The target is the ribosome hibernation promoting factor from Chloroflexota.

Target sequence: MQVIVQGKNVEVSDWLRQYVEKKVGKLNRRLPGIQEARVDLRVQNARDADERNVAQITLRRDGVLLRAEERSADLQTSIDMVLDKMVRQIDRFKGRRARGRVRTPAAEPETEAAEAPAGKIVRTKRFPVTAMTPDEAIDQMELLGHDFFIFFNADQQEINVVYRRQDGNYGLLEPEVV

Starting binder sequence: RSPKERFVDRMARQVFEQLLPFMPRSEAERIAEIVRAEAYREVPAMNEDELLEFMLEKTLKLALEYLRRAAQ

This is the structural model for those sequences.
């Protein structure tokens, strides 16, 4: 599991980084197979002091993202609160996979393209893909800030694509198997 | 590069990223590059909406061909 800690208007000291990494590392026990945990810490202007310290966690696991955010008057408190919220979202995610509803945030690309292999496929990876409806896919597309979203359609039992049209409506591509 | 060619480049990057949950990185990269190259040839004849639909249709075709072959 890769842990990325970033601060905006916040100095991320070695102690704070280690605190976050220790706490976030425990999430891997709750949901095995987390590939990346991104922790964004910021201080913002707000009228209420309880809104000034923001902590956000984004977990990535095989194309599924879970995101939680909390705010408080103290950054360490916000970190602890967002971790508790993330645990609840993990538990909800684990209980919901039979229902087929999952939000998928933007995946970060690999750093660079590898040289294309010459020859045959020598390894195949099989992985679970959570099905969703076209309406859920539209929600994911908008949340991720993408122009389209490739998903497994629960109703069609096939890969579909939704995309945003220039007129503000959406299109759906449903392949016909022949 | 022209504005339409930059659009194609951006869409091809999203194709690559969004295929990663479904297939190995090398296959996602191969499909994205094929789709990008074919869309480039259509730039003179298509607007951005048409280019996007073209790219997405080709992406689905190639992805389904790979996934069906790999299912054996």
């Amino acid at each position: 599991m890769q842990v990325i800690v970033q601060g905006k208007n916040v100095e991320v000291s070695d102690w704070l980084r280690q605190y976050v990494e220790k706490k976030v590392g425990k999430l891997n026990r709750r949901l095995p197979g987390i590939q990346e945990a991104r922790v964004d810490l910021r201080v913002q202007n707000a009228r209420d002091a309880d809104e000034r310290n923001v902590a956000q966690i984004t977990l990535r696991r095989d194309g599924v993202l879970l995101r939680a955010e909390e705010r408080s008057a103290d950054l360490q408190t916000s970190i602890d609160m967002v971790l508790d919220k993330m645990v609840r979202q993990i538990d909800r995610f684990k209980g919901r996979r039979a229902r087929g509803r999952v939000r998928t945030p933007a995946a970060e690309p690999e750093t660079e393209a590898a040289e294309a292999p010459a020859g045959k496929i020598v390894r195949t990876k099989r992985f679970p893909v959570t099905a969703m409806t076209p309406d859920e896919a539209i929600d994911q597309m908008e949340l991720l800030g993408h122009d389209f979203f490739i998903f497994f359609n629960a109703d069609q039992q096939e890969i579909n694509v939704v995309y945003r049209r220039q007129d503000g409506n959406y299109g759906l591509l449903e392949p016909e198997v022949v | 590069r022209s504005p339409k060619e930059r659009f194609v480049d951006r869409m091809a990057r999203q194709v690559f990223e969004q295929l990663l949950p479904f297939m190995p990185r090398s296959e996602a990269e191969r499909i994205a590059e094929i789709v990008r190259a074919e869309a480039y040839r259509e730039v003179p004849a298509m607007n951005e909406d048409e280019l996007l639909e073209f790219m997405l249709e080709k992406t689905l075709k190639l992805a389904l061909e790979y996934l069906r072959r790999a299912a054996q």

The structures and binding effects described here, however plausible, are computed predictions and have not been measured.

What happens with A71D, near the end of the binder's third helix? The replacement is predicted to be neutral, so the starting design stays. Neither alanine nor aspartate makes steady contact with the target, which probably explains why the added charge matters little.

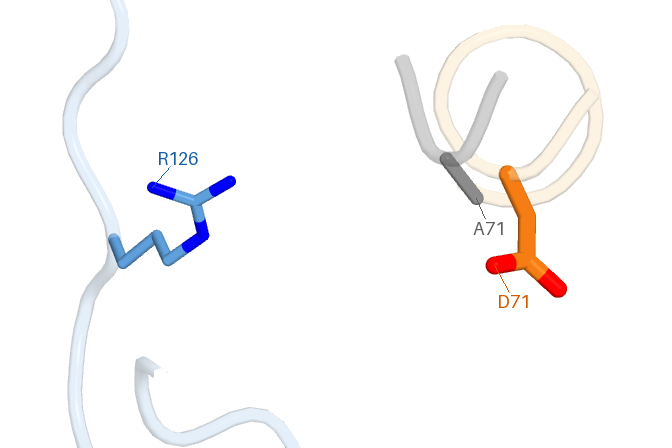
A71D is shown with target R126, with the old side chain in gray, the new one in orange and the target in blue. The close-ups each come from a single predicted structure, whose polar contacts are dashed; the discussion ignores those that don't recur across predictions.

How does F22V, in the binder's first helix, fare? Predicted binding is weaker, and F22 is kept. The phenylalanine rests against target V129, I150, F151 and I159, whereas valine only grazes F127. The binder shifts, gaining hydrogen bonds to target H146 and Q166, but its Q18 and L19 no longer pack against target I150. Valine seems too small for this hydrophobic patch.

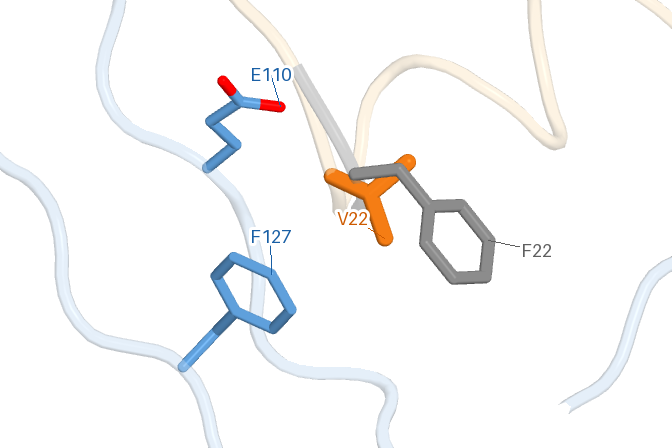
F22V is shown with target E110 and F127, the old binder overlaid on the new pose.

What does reversing a charge in the third helix with E57R do? Computed binding goes up, making this the best design so far. The glutamate hardly reaches target L173, while arginine packs against it, plausibly using the hydrocarbon part of its long side chain. The pose also shifts: binder L60 gains contact with target E174, and binder E53 stops packing against target Y163.

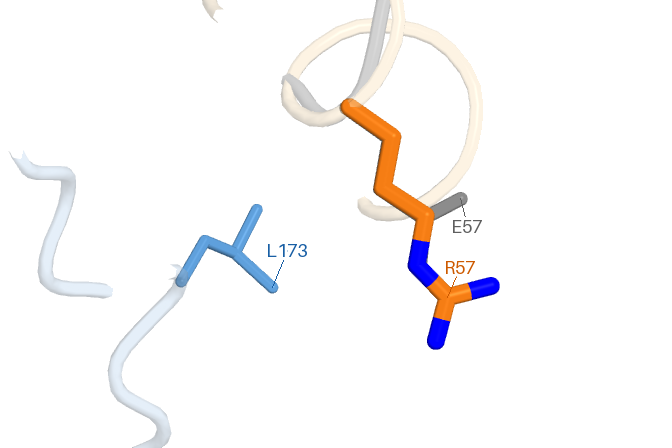
E57R is shown with target L173, the old binder overlaid on the new pose.

With R57 in place, what is the effect of Q18R+R68Q? The pair is strongly disfavored by the calculation and is dropped. In the first helix, Q18 hydrogen-bonds to target H146 and to the backbone of target F148 and I150. Arginine still lies against that strand but makes none of these bonds. In the third helix, Q68 gives up the faint contact of R68 with target P175. The lost hydrogen bonds are a plausible cause, though this variant cannot separate the two replacements.

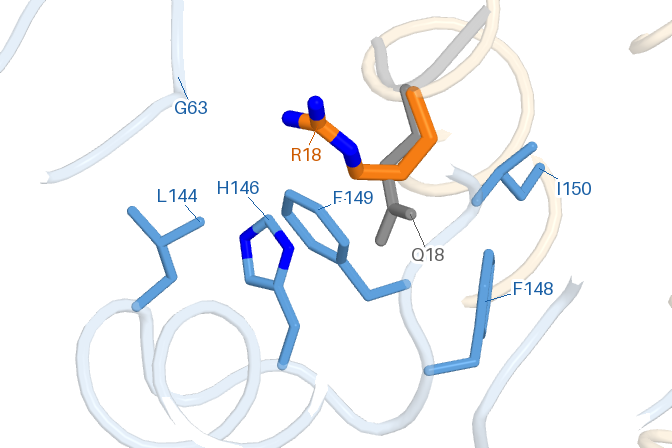
Q18R is shown with target residues including H146, F148, F149 and I150, the old binder overlaid on the new pose.

Does shortening an acidic side chain in the first helix with E17D matter? Predicted affinity is about the same, and E17 stays. Neither residue engages the target steadily, and the charge is conserved, so the interface has little reason to change.

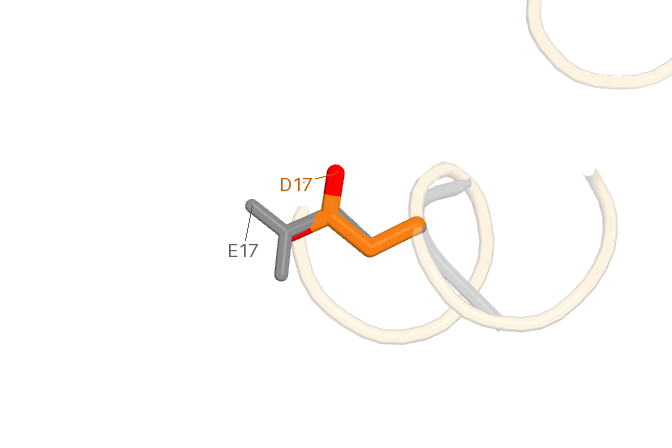
E17D is shown with the old binder overlaid on the new pose and no target residue near enough to draw.

What about Q18I, which puts a hydrophobic residue at the neighboring position? Predicted binding is far weaker, and the variant is set aside. The calculation cannot place this binder reliably, so its contacts are unknown. Glutamine's amide can both donate and accept hydrogen bonds, which suits the exposed backbone of a target strand. Isoleucine's side chain can do neither, and arginine's can only donate, which may explain why both variants at this position fare poorly.

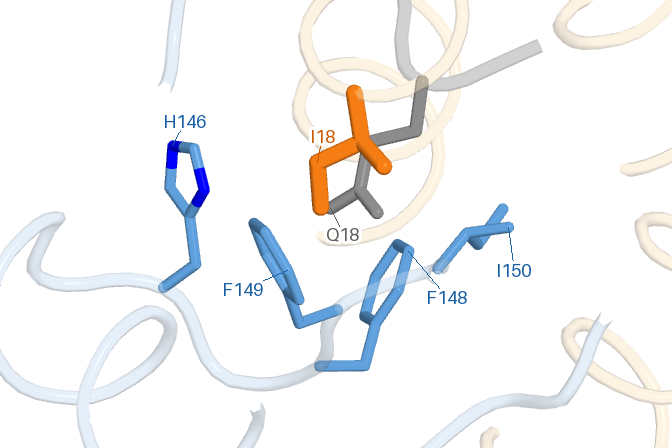
Q18I is shown with target H146, F148, F149 and I150.

How does the interface respond to L56Y, in the middle of the third helix? Computed binding goes down sharply, so L56 remains. Leucine sits against target F148, V161 and Y163. Tyrosine keeps these partners and adds L173, while binder L52 picks up target D147 and binder L60 loses target E174. The bulkier ring may disturb how the helix sits, and touching more residues need not mean fitting better.

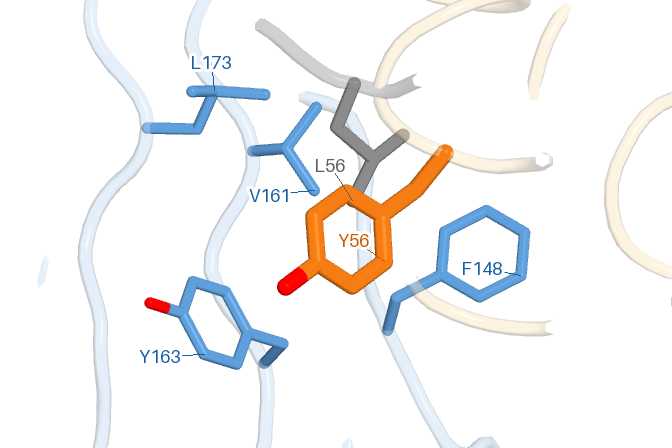
L56Y is shown with target F148, V161, Y163 and L173.

And L20Y, in the first helix? This replacement is predicted to be deleterious and is not kept. Neither leucine nor tyrosine has a steady contact with the target, so the contacts do not explain the result.

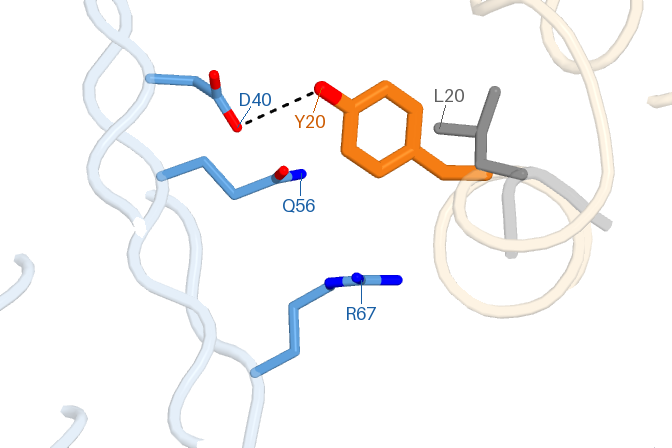
L20Y is shown with target D40, Q56 and R67.

What follows from L19N, one residue earlier? Predicted affinity is much lower, and the leucine is retained. L19 packs against target I150, which asparagine scarcely touches, and binder L60 also loses target E174. A shorter, polar side chain is probably a poor partner for the nonpolar isoleucine.

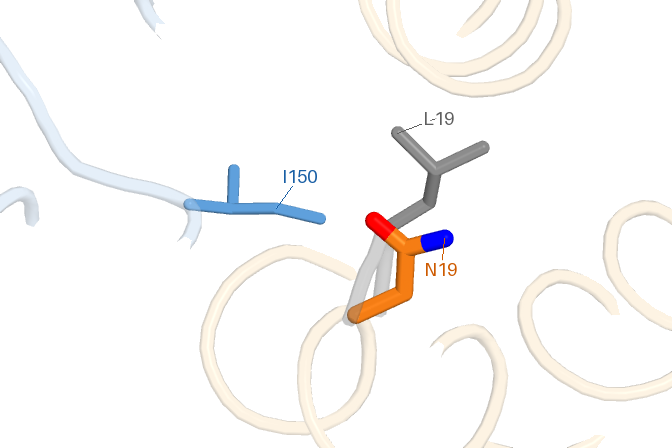
L19N is shown with target I150.

What if position 56 takes a smaller residue, as in L56T? The calculation strongly disfavors it, leaving the best design so far unchanged. Threonine still meets target F148 and V161 but no longer reaches Y163. As with tyrosine, binder L52 gains target D147 and binder L60 loses target E174. With both a larger and a smaller residue faring badly, the site appears to need leucine's shape and nonpolar character.

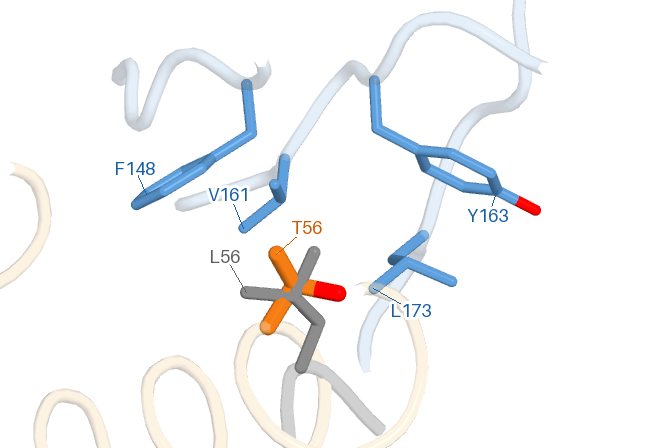
L56T is shown with target F148, V161, Y163 and L173.

How does serine do at position 19, in L19S? Predicted binding is weaker, though the drop is smaller than with asparagine, and L19 again stays. Serine also only brushes target I150, supporting the idea that this position needs hydrophobic bulk. Here the contact between binder L60 and target E174 survives, which may account for the milder loss.

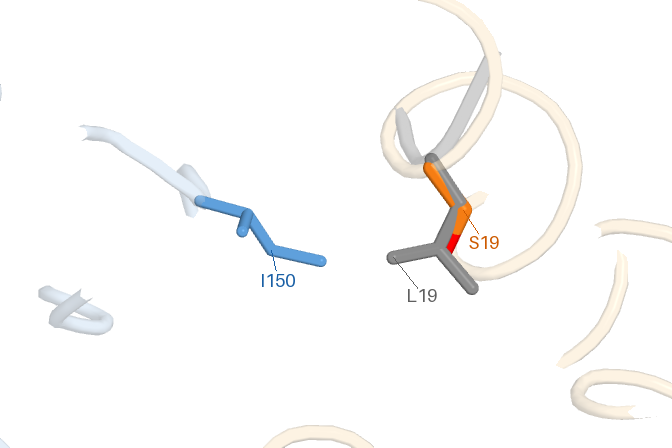
L19S is shown with target I150, the old binder overlaid on the new pose.

What does R68Y do toward the end of the third helix? Computed binding goes down steeply, so arginine is kept. R68 only skims target P175, tyrosine has no steady contact, and binder L60 loses target E174. These small changes do not readily explain so large an effect. Position 68 is evidently sensitive, which is another reason not to blame the earlier Q18R+R68Q result on Q18R alone.

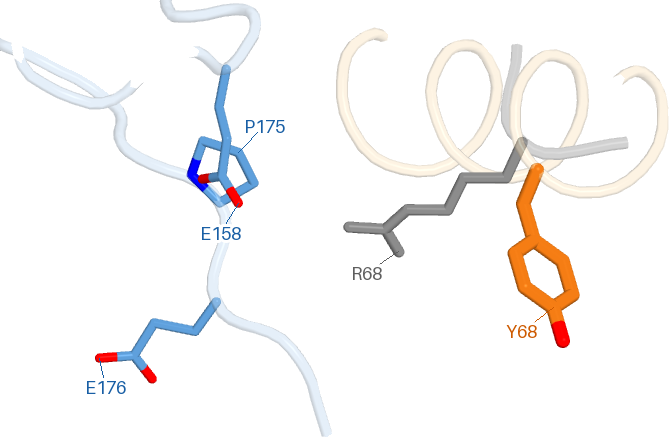
R68Y is shown with target E158, P175 and E176.

What comes of L60I+L67N, both in the third helix? Together they are predicted to be deleterious, and neither is carried forward. L60 lies against target I159, L173, E174 and P175. Isoleucine keeps L173 and P175 and gains V161, but loses I159 and E174. L67 also packs against target I159, which asparagine hardly reaches. Leaving that hydrophobic residue less covered may be the cost, but the share of each replacement is unknown.

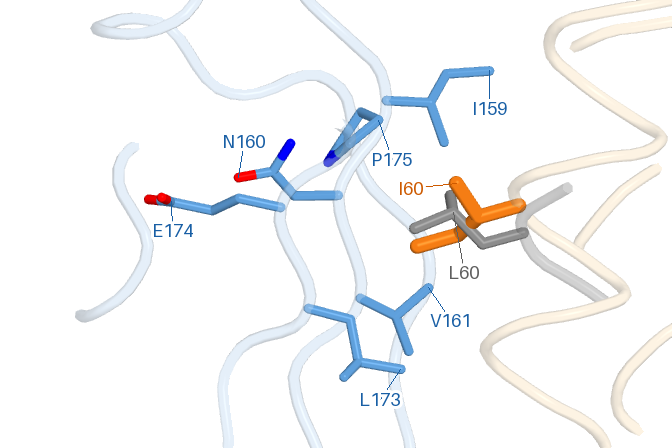
L60I is shown with target I159, N160, V161, L173, E174 and P175.

How about L56A+L67I, along the same helix? Predicted affinity is far lower, and both leucines stay. Alanine gives up leucine's packing against target F148, V161 and Y163, only grazing V161 and L173, while I67 makes just faint contact with target I159. Once more binder L52 gains target D147 and binder L60 loses target E174. The outcome fits the other variants at position 56, although L67I may contribute too.

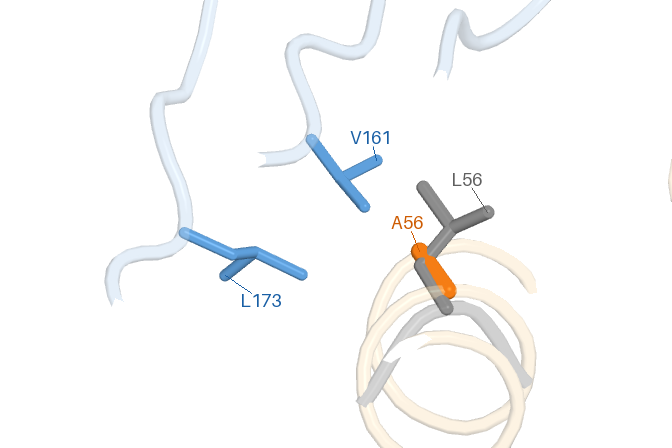
L56A is shown with target V161 and L173, the old binder overlaid on the new pose.

What happens when D49E lengthens an acidic side chain early in the third helix? It is favored by the calculation and joins E57R in the best design so far. Both residues pack against target Q166 and hydrogen-bond to it, but glutamate makes its bond to the backbone. The extra methylene may let the carboxylate reach a better position on this target loop.

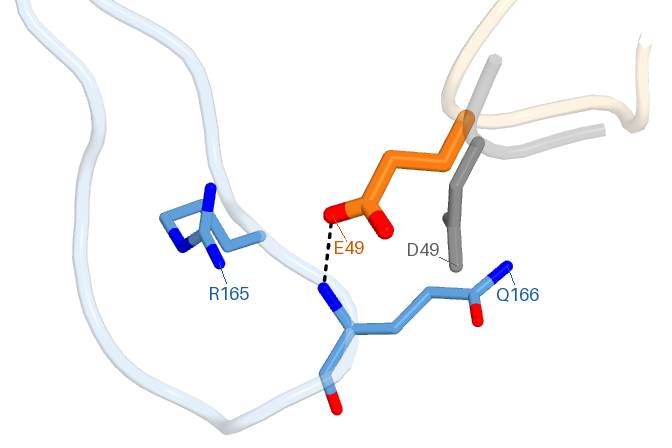
D49E is shown with target R165 and Q166.

Building on that design, what do R1S+P21N bring? Predicted binding is stronger, and both replacements are kept. Position 1, at the binder's tip, has no steady target contact before or after. In the first helix, P21 lightly touches target F127 and V129, and N21 lightly touches target G63 and V129. These contacts do not explain the gain. Removing a proline could ease the helix, but neither replacement is tested alone.

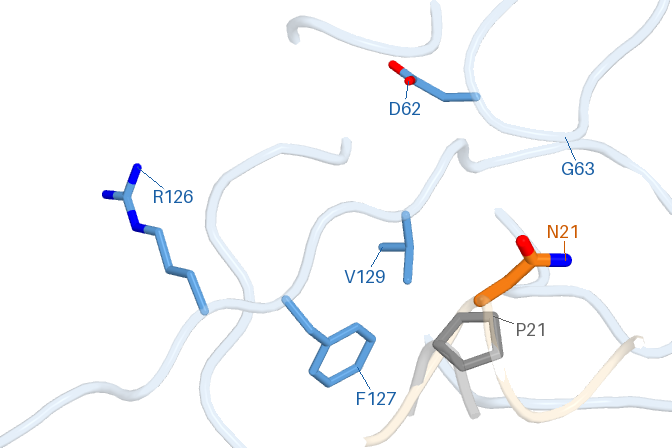
P21N is shown with target D62, G63, R126, F127 and V129.

The best design overall carries R1S+P21N+D49E+E57R. Its predicted binding is much stronger than that of the starting design, and its interface is modelled with confidence.

Final binder sequence: SSPKERFVDRMARQVFEQLLNFMPRSEAERIAEIVRAEAYREVPAMNEEELLEFMLRKTLKLALEYLRRAAQ

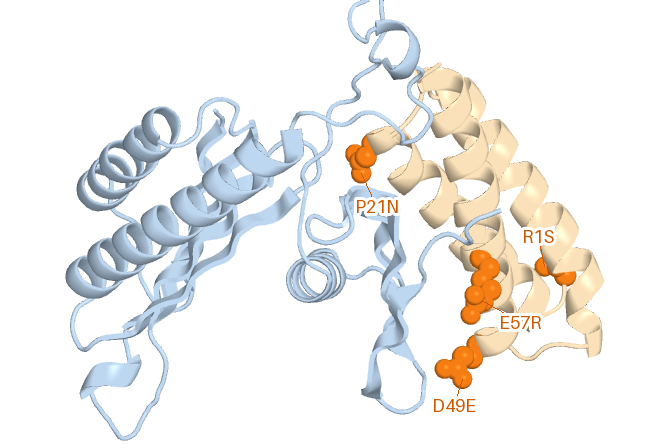
The final complex is shown with the target in pale blue, the binder in pale orange and the side chains that differ from the start as orange spheres.

What, then, does this target want from a binder? The predictions favor two helices covering its largely hydrophobic strands. On the first helix, they favor glutamine at 18 to hydrogen-bond with the backbone of target F148 and I150, leucine at 19 against target I150, and a large aromatic residue at 22 against target V129, I150, F151 and I159. Binder M11, Q14 and V15 also contact target F148, but they are never varied.

On the third helix, the predictions favor leucine at 56 against target F148, V161 and Y163, arginine at 57 against target L173, and glutamate at 49 to reach the backbone of target Q166. Leucines at 60 and 67 also seem worth keeping, though they are changed only in paired replacements. The same caution applies to the benefit of S1 and N21.

The calculations argue against removing the amide at 18, putting small polar residues at 19, shrinking 22, or making 56 either larger or smaller. They also disfavor tyrosine at 20 or 68, so a position with little target contact is not necessarily free to change.